Designing a minibinder for a bacterial thiamine-binding protein domain

The target is a bacterial protein containing a thiamine-binding protein domain, and its sequence here may cover just one domain. The site spans a helix, the loop before it and neighbouring strands, mixing nonpolar side chains with exposed backbone groups.

Target sequence: MMALVEVTVMPLGTQSTSLSRFVAGCLEILQQAEDIQFQLTPMGTVIEGDLNRVLELVRRMHEQPFLAGASRVNTSIRIDDRRDKQGTMAGKMAAVEEKLTKPGGTD

Starting binder, 63 residues: SDERRRFSPRELYEAFAQVGGPMARIAREALRRLGLDPRDSELLTRAEVREFFRVLEELEAAQ

Predicted complex (target, then binder):
Amino acid sequence: MMALVEVTVMPLGTQSTSLSRFVAGCLEILQQAEDIQFQLTPMGTVIEGDLNRVLELVRRMHEQPFLAGASRVNTSIRIDDRRDKQGTMAGKMAAVEEKLTKPGGTD
Amino acid sequence: SDERRRFSPRELYEAFAQVGGPMARIAREALRRLGLDPRDSELLTRAEVREFFRVLEELEAAQ
Repeated sequence: MMALVEVTVMPLGTQSTSLSRFVAGCLEILQQAEDIQFQLTPMGTVIEGDLNRVLELVRRMHEQPFLAGASRVNTSIRIDDRRDKQGTMAGKMAAVEEKLTKPGGTD
Repeated sequence: SDERRRFSPRELYEAFAQVGGPMARIAREALRRLGLDPRDSELLTRAEVREFFRVLEELEAAQ
């Protein structure tokens, strides 16, 4: 399941946070992940890959500021999950079968 | 492993610029000491990336 994920990890409210260590930790996580693509931008990090895998990486990135001394972290995540071509074919077949076999508001 | 994705000077600069505070300035200075331009998109070697982080940590500690 391929998705585009934009993430920004922001430590808050502590002067004891090692910013260089927290960023290095996040970059190492992304660098070691061979099953995703990523791009660093001034507005955040864009990651493309399997959604479950990307969210696992984001969870680990979210932890990095805590390991570097932060006590509060705000992480913003924006997911663009596009399945319209493959889902359209499967959805058409499923919708036909549902009309013939069972009612309901299946999504 | 040697399969890790490498970074360009531009990517390193932008990663630290996202954080705010003095880190954009410190990252630019670290790149400058290594003879690197923060606008350069050519991928660095792993040794160059290691040197960048070593210098960066020194500059942060000196703040």

Initially, binder Phe7, Ala15 and Phe53 gather around target Leu27, while binder Phe16 and Val19 cover the early turns of the target helix. All structures are computed, as is every verdict on whether a change strengthens, weakens or maintains binding; none is measured. Each step modifies the current lead, the best design so far.

1. Arg4→Glu changes a residue in the binder's opening loop that rests against target Gln31. It is expected to help, and the variant becomes the current lead. Glu4 keeps that contact, while binder Glu14 reaches target Thr41 and binder Gln18 gains a hydrogen bond to target Thr45. The benefit may therefore be indirect.

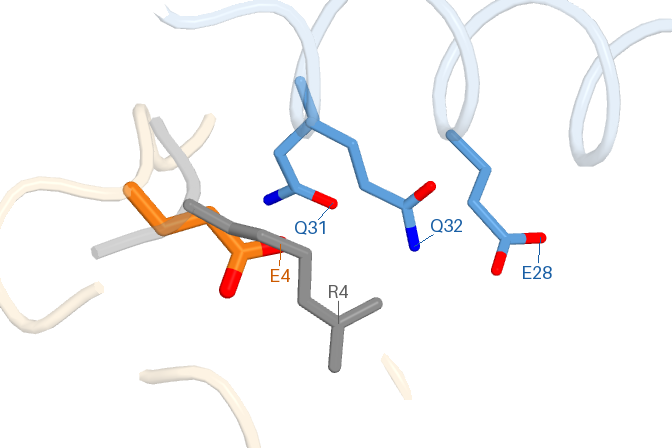
Arg4→Glu near target Glu28, Gln31 and Gln32, with the old side chain gray, the new one orange and target residues blue. Dashes in these pictures mark polar contacts in a single prediction; the text goes by what most predictions agree on, which may be fewer bonds.

2. Arg5→Pro + Val19→Asn alters the loop and first helix. Arg5 hydrogen-bonds to target Gln31 and the Phe38 backbone; Val19 touches target Leu19 and Phe22. The pair is predicted to bind more weakly and is dropped. Pro5 only grazes Gln31, and Asn19 loses Leu19. Either the lost bonds or a polar group on a nonpolar patch could be responsible.

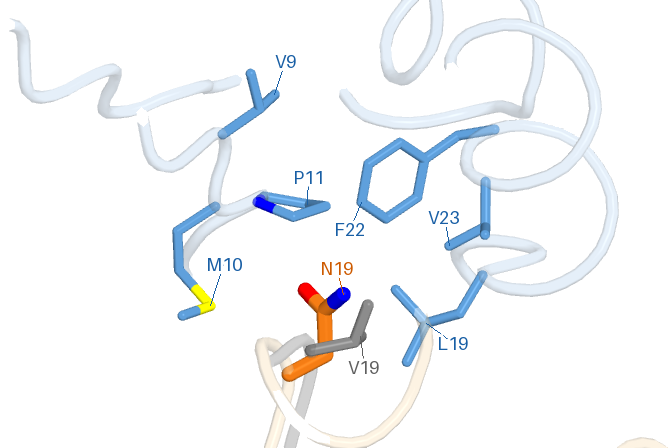
Val19→Asn with target Met10, Leu19, Phe22 and Val23.

3. Glu60→Pro replaces a third-helix residue that hydrogen-bonds to the backbone of target Leu19 and Ser20 and to the Ser20 side chain. Predicted binding weakens greatly, so the lead stands. Pro60 merely brushes target Ser16. A carboxylate suits the free backbone amides at the start of a helix, and losing it probably matters; proline may also distort the binder.

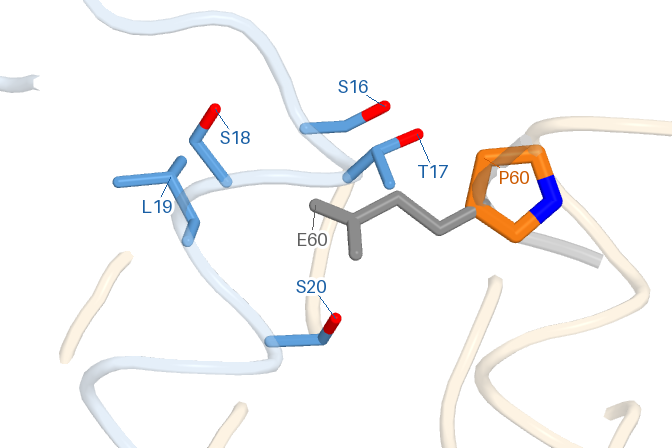
Glu60→Pro beside target Ser16 through Ser20.

4. Arg5→Lys + Glu4→Phe changes two loop residues contacting target Gln31, with Arg5 also reaching Phe38. The pair is expected to hurt badly and is set aside. Lys5 keeps its backbone bond to Gln31 but loses Phe38, which Phe4 scarcely reaches. The loop seems less well anchored, though neither change can be blamed alone.

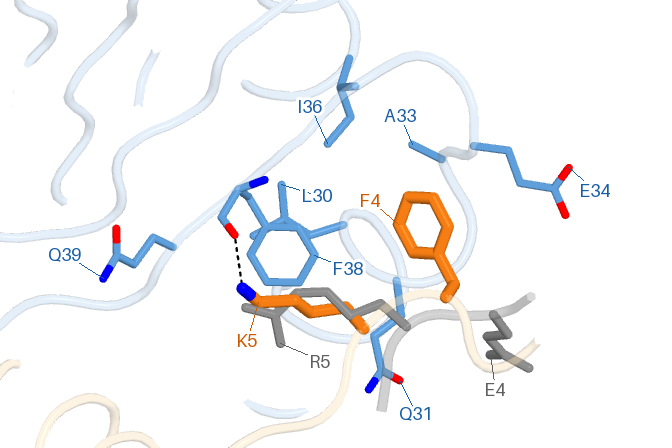
Arg5→Lys + Glu4→Phe near target Gln31, Glu34 and Phe38.

5. Phe7→Ser removes a loop ring lying among target Leu27, Gln31, Phe38 and Leu40. The variant is predicted to bind much more weakly, and Phe7 stays. Ser7 hydrogen-bonds to Gln31, but the binder shifts and its loop contacts rearrange. New polar contacts apparently cannot replace a ring covering this largely nonpolar patch.

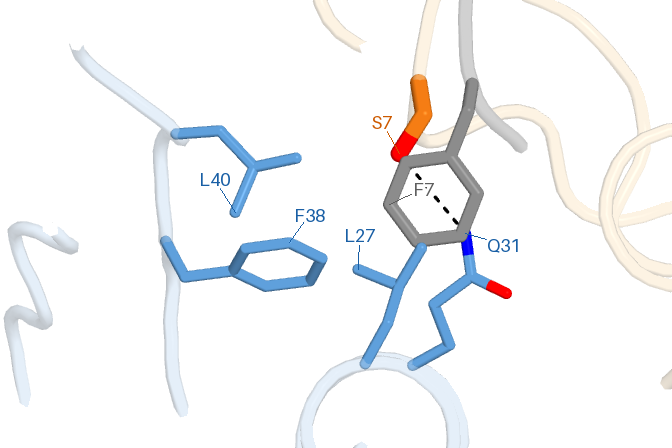
Phe7→Ser among target Leu27, Gln31, Phe38 and Leu40.

6. Ser1→Asp changes the binder's first residue, which has only marginal contact with target Glu34. This is expected to hurt and is not kept. Asp1 finds no lasting partner, and binder Gln18 loses its bond to target Thr45. The local contacts do not explain the result.

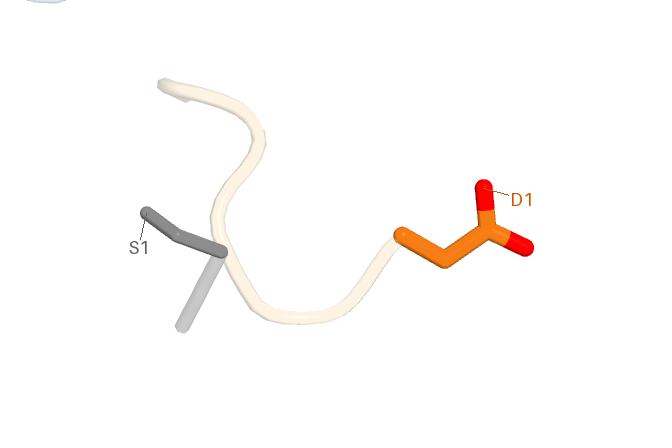
Ser1→Asp, with the old binder laid onto the new pose and no target residue near enough to draw.

7. Met23→Val shortens a second-helix side chain touching target Leu19 and Ser20. It is predicted to weaken binding, so Met23 remains. Val23 reaches only Leu19, and binder Val19 loses its own contact with that residue. Methionine's length and flexibility probably fill this space better.

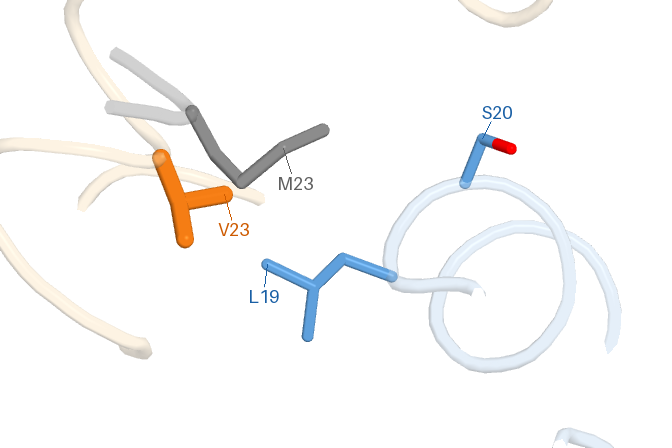
Met23→Val beside target Leu19 and Ser20.

8. Glu11→Tyr + Glu60→Arg replaces a first-helix contact with target Leu40 and the carboxylate bonded to target Leu19 and Ser20. Much weaker binding is predicted, and both are dropped. The binder cannot be placed reliably, so its contacts are unknown. Reversing the charge at position 60 is a plausible cause, but Tyr11 may contribute.

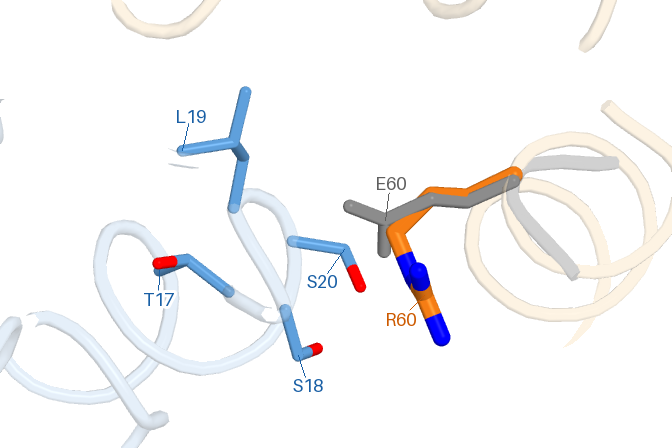
Glu60→Arg near target Thr17 through Ser20, with the variant laid onto the earlier design's pose.

9. Glu60→His changes only the residue bonded to target Leu19 and Ser20. It is expected to hurt severely, leaving the lead unchanged. Again the model settles on no trustworthy arrangement. Histidine presumably cannot reproduce the charge and hydrogen-bond geometry of a carboxylate.

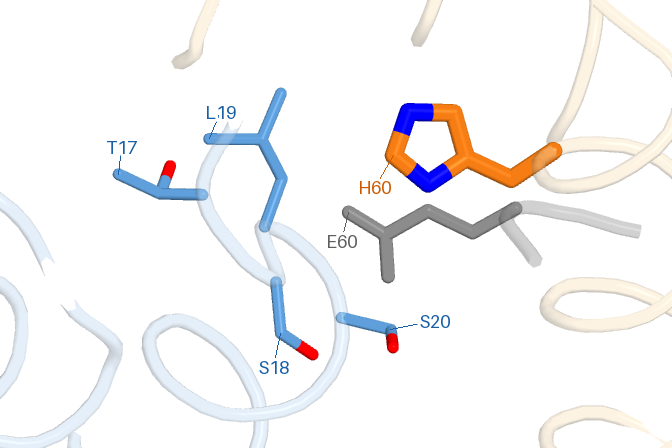
Glu60→His with target Thr17, Ser18, Leu19 and Ser20.

10. Arg6→Thr + Glu14→Leu alters a loop residue that skims target Gln31 and a first-helix residue against target Thr41 and Pro42. The variant is predicted to bind more tightly and becomes the current lead. Thr6 remains peripheral, while Leu14 adds target Leu40, which binder Phe7 releases. Broader coverage of that strand may explain the gain, although the two changes are not separated.

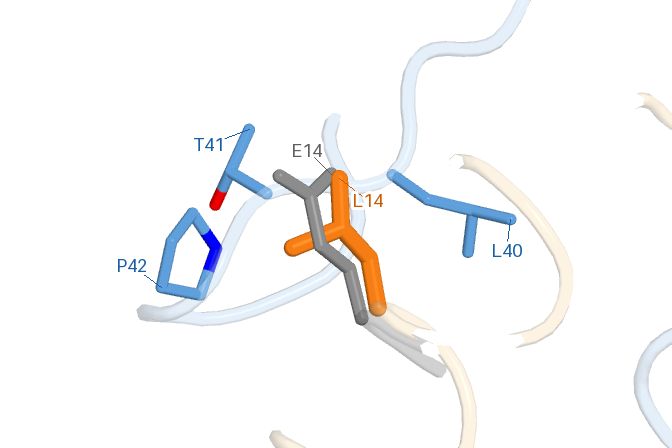
Glu14→Leu against target Leu40, Thr41 and Pro42.

11. Gln18→Asn + Glu60→Trp changes two polar contacts. Gln18, in the first helix, bonds to target Thr45 and the backbone of Thr41 and Gly44; Glu60 bonds to target Leu19 and Ser20. The pair is predicted to weaken binding greatly and is discarded. The shorter Asn18 keeps only the Thr41 bond, and Trp60 simply leans on Leu19. Both losses probably count.

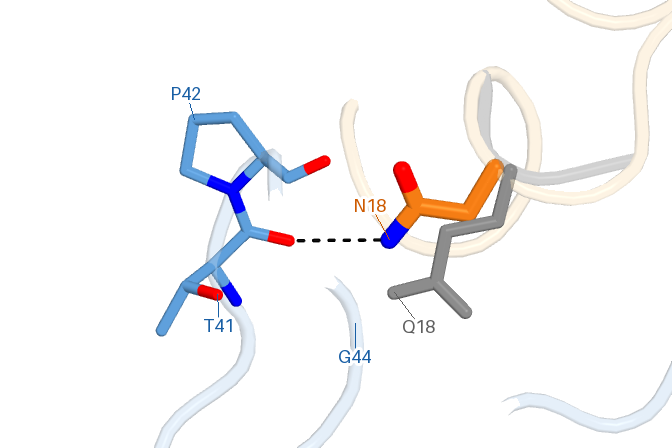
Gln18→Asn near target Thr41, Pro42 and Gly44, with the old binder laid onto the new pose.

12. Leu14→His replaces the side chain covering target Leu40, Thr41 and Pro42. Predicted binding is about the same, so Leu14 stays. His14 covers the same residues and adds a hydrogen bond to the Leu40 backbone. Coverage may matter more here than strict hydrophobicity, with the new bond perhaps offsetting the cost of burying a polar ring.

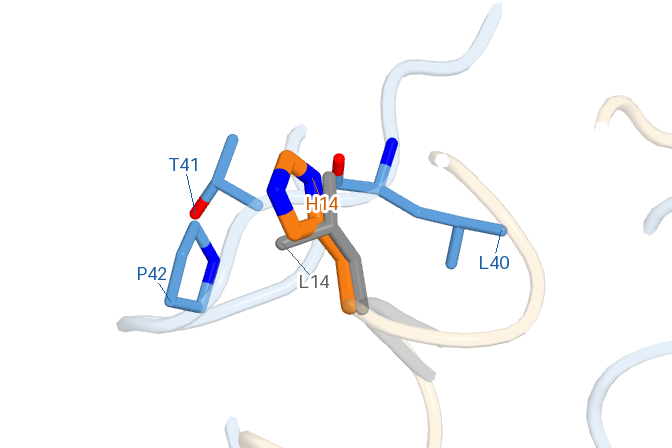
Leu14→His beside target Leu40, Thr41 and Pro42.

13. Glu3→Asn changes a loop residue with no persistent target contact. It is expected neither to help nor to hurt appreciably and is not carried forward. Asn3 is equally unengaged, which probably explains the tolerance.

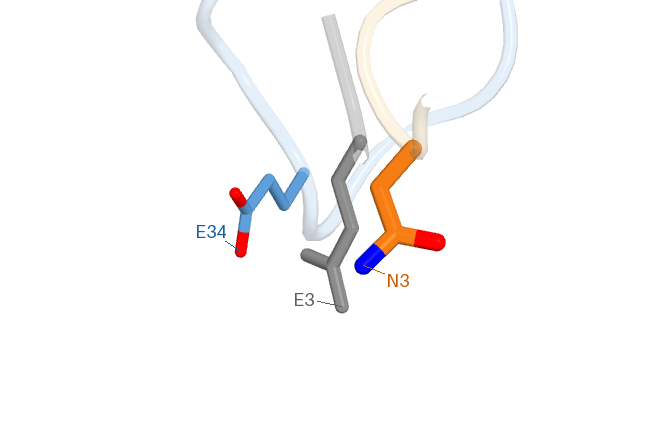
Glu3→Asn with target Glu34.

14. Glu11→Gln removes the charge from a residue lying against target Leu40. This is predicted to strengthen binding and gives a new lead. Gln11 still touches Leu40. Elsewhere, binder Arg46 gains a salt bridge to target Glu28, and binder Glu4 bonds to target Gln31 as Arg5 loses its bond there. A neutral amide may sit more comfortably beside leucine, or these distant adjustments may supply the gain.

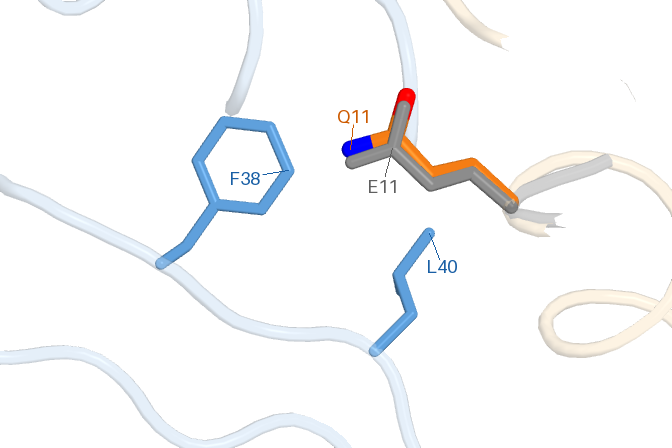
Glu11→Gln near target Phe38 and Leu40.

15. Gln18→Trp + Glu60→Leu replaces the residues bonded around target Thr41 and Ser20, respectively. The variant is predicted to bind far more weakly and is dropped. Trp18 contacts target Thr8, Val9, Phe22 and Gly44, and Leu60 meets target Ser16, but neither keeps its hydrogen bonds. Added nonpolar bulk seems a poor substitute for them.

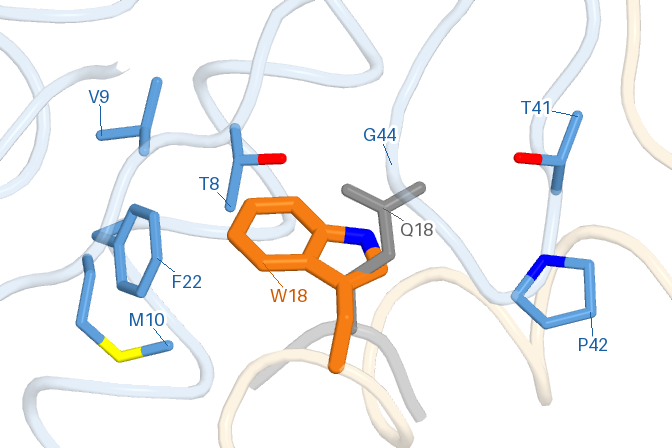
Gln18→Trp among target Thr8, Val9, Phe22 and Gly44.

16. Val19→Ile + Glu60→Lys enlarges the residue touching target Leu19 and Phe22 and reverses the charge facing target Leu19 and Ser20. Together they are expected to hurt greatly, and the lead holds. Ile19 keeps the same partners, whereas Lys60 touches Leu19 without hydrogen bonding. That points toward Lys60 without clearing isoleucine.

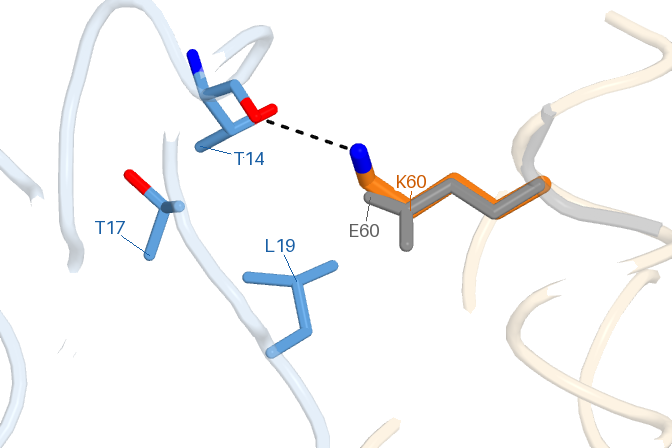
Glu60→Lys near target Thr14, Thr17 and Leu19, with the old binder laid onto the new pose.

17. Gln18→Gly removes the side chain bonded to target Thr41, Gly44 and Thr45. Weaker binding is predicted, so Gln18 is retained. Gly18 makes only faint contact with target Pro42. The missing bonds are the likely cause, and glycine may also loosen the binder's helix.

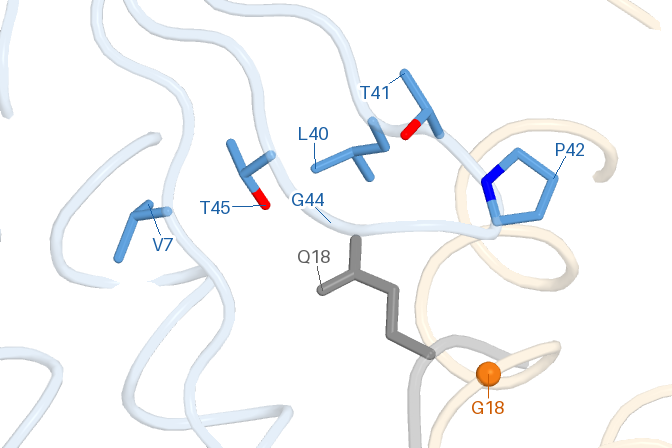
Gln18→Gly with target Thr41, Pro42, Gly44 and Thr45.

18. Arg46→Tyr replaces a third-helix residue that forms a salt bridge with target Glu28 and a hydrogen bond to target Gln31. The change is predicted to weaken binding sharply and is rejected. Tyr46 rests against Gln31 with neither interaction, and binder Glu4 also loses its bond there. This spot appears to favor a long, positively charged donor.

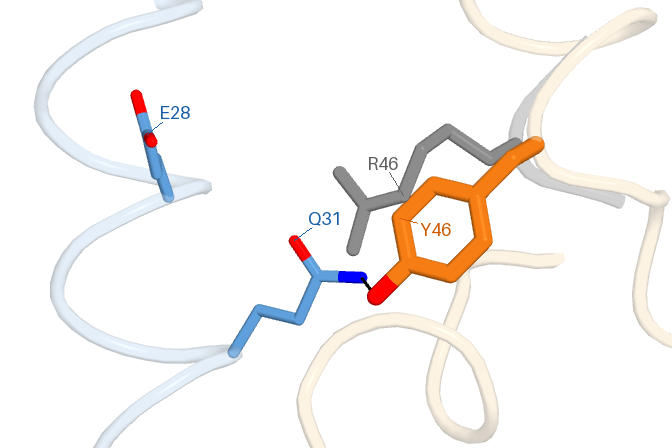
Arg46→Tyr beside target Glu28 and Gln31.

The best design is the lead from step 14, carrying Arg4→Glu + Arg6→Thr + Glu11→Gln + Glu14→Leu. It is predicted to bind much more tightly than the start, and its interface is modelled with confidence.

Final sequence: SDEERTFSPRQLYLAFAQVGGPMARIAREALRRLGLDPRDSELLTRAEVREFFRVLEELEAAQ

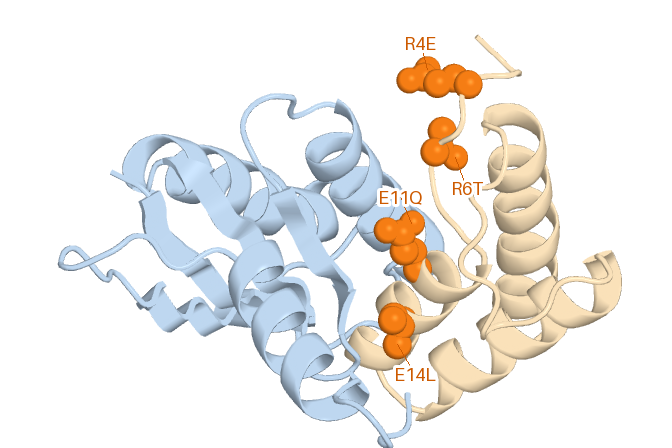
The final complex, with the target pale blue, the binder pale orange and side chains that differ from the start shown as orange spheres.

For this target, the predictions favor a nonpolar centre flanked by well-placed polar groups. The binder's clearest anchors are an aromatic ring at position 7 against target Leu27 and Phe38, glutamate at 60 capping the target helix at Leu19 and Ser20, and arginine at 46 facing target Glu28 and Gln31. Supporting them are glutamine at 18, reaching the target backbone at Thr41 and Gly44, and a long nonpolar side chain at 23. Binder Ala15, Phe16, Phe53 and Leu56 also line the interface but are never varied.

Near target Leu40, the predictions favor neutral glutamine over glutamate at binder position 11 and accept leucine or histidine at 14. In the binder's loop, they prefer glutamate to arginine at 4 and serine to aspartate at 1. They argue against shrinking Phe7, Gln18 or Met23, giving up the Arg46 salt bridge, or replacing Glu60: every variant lacking that glutamate is predicted to bind far more weakly.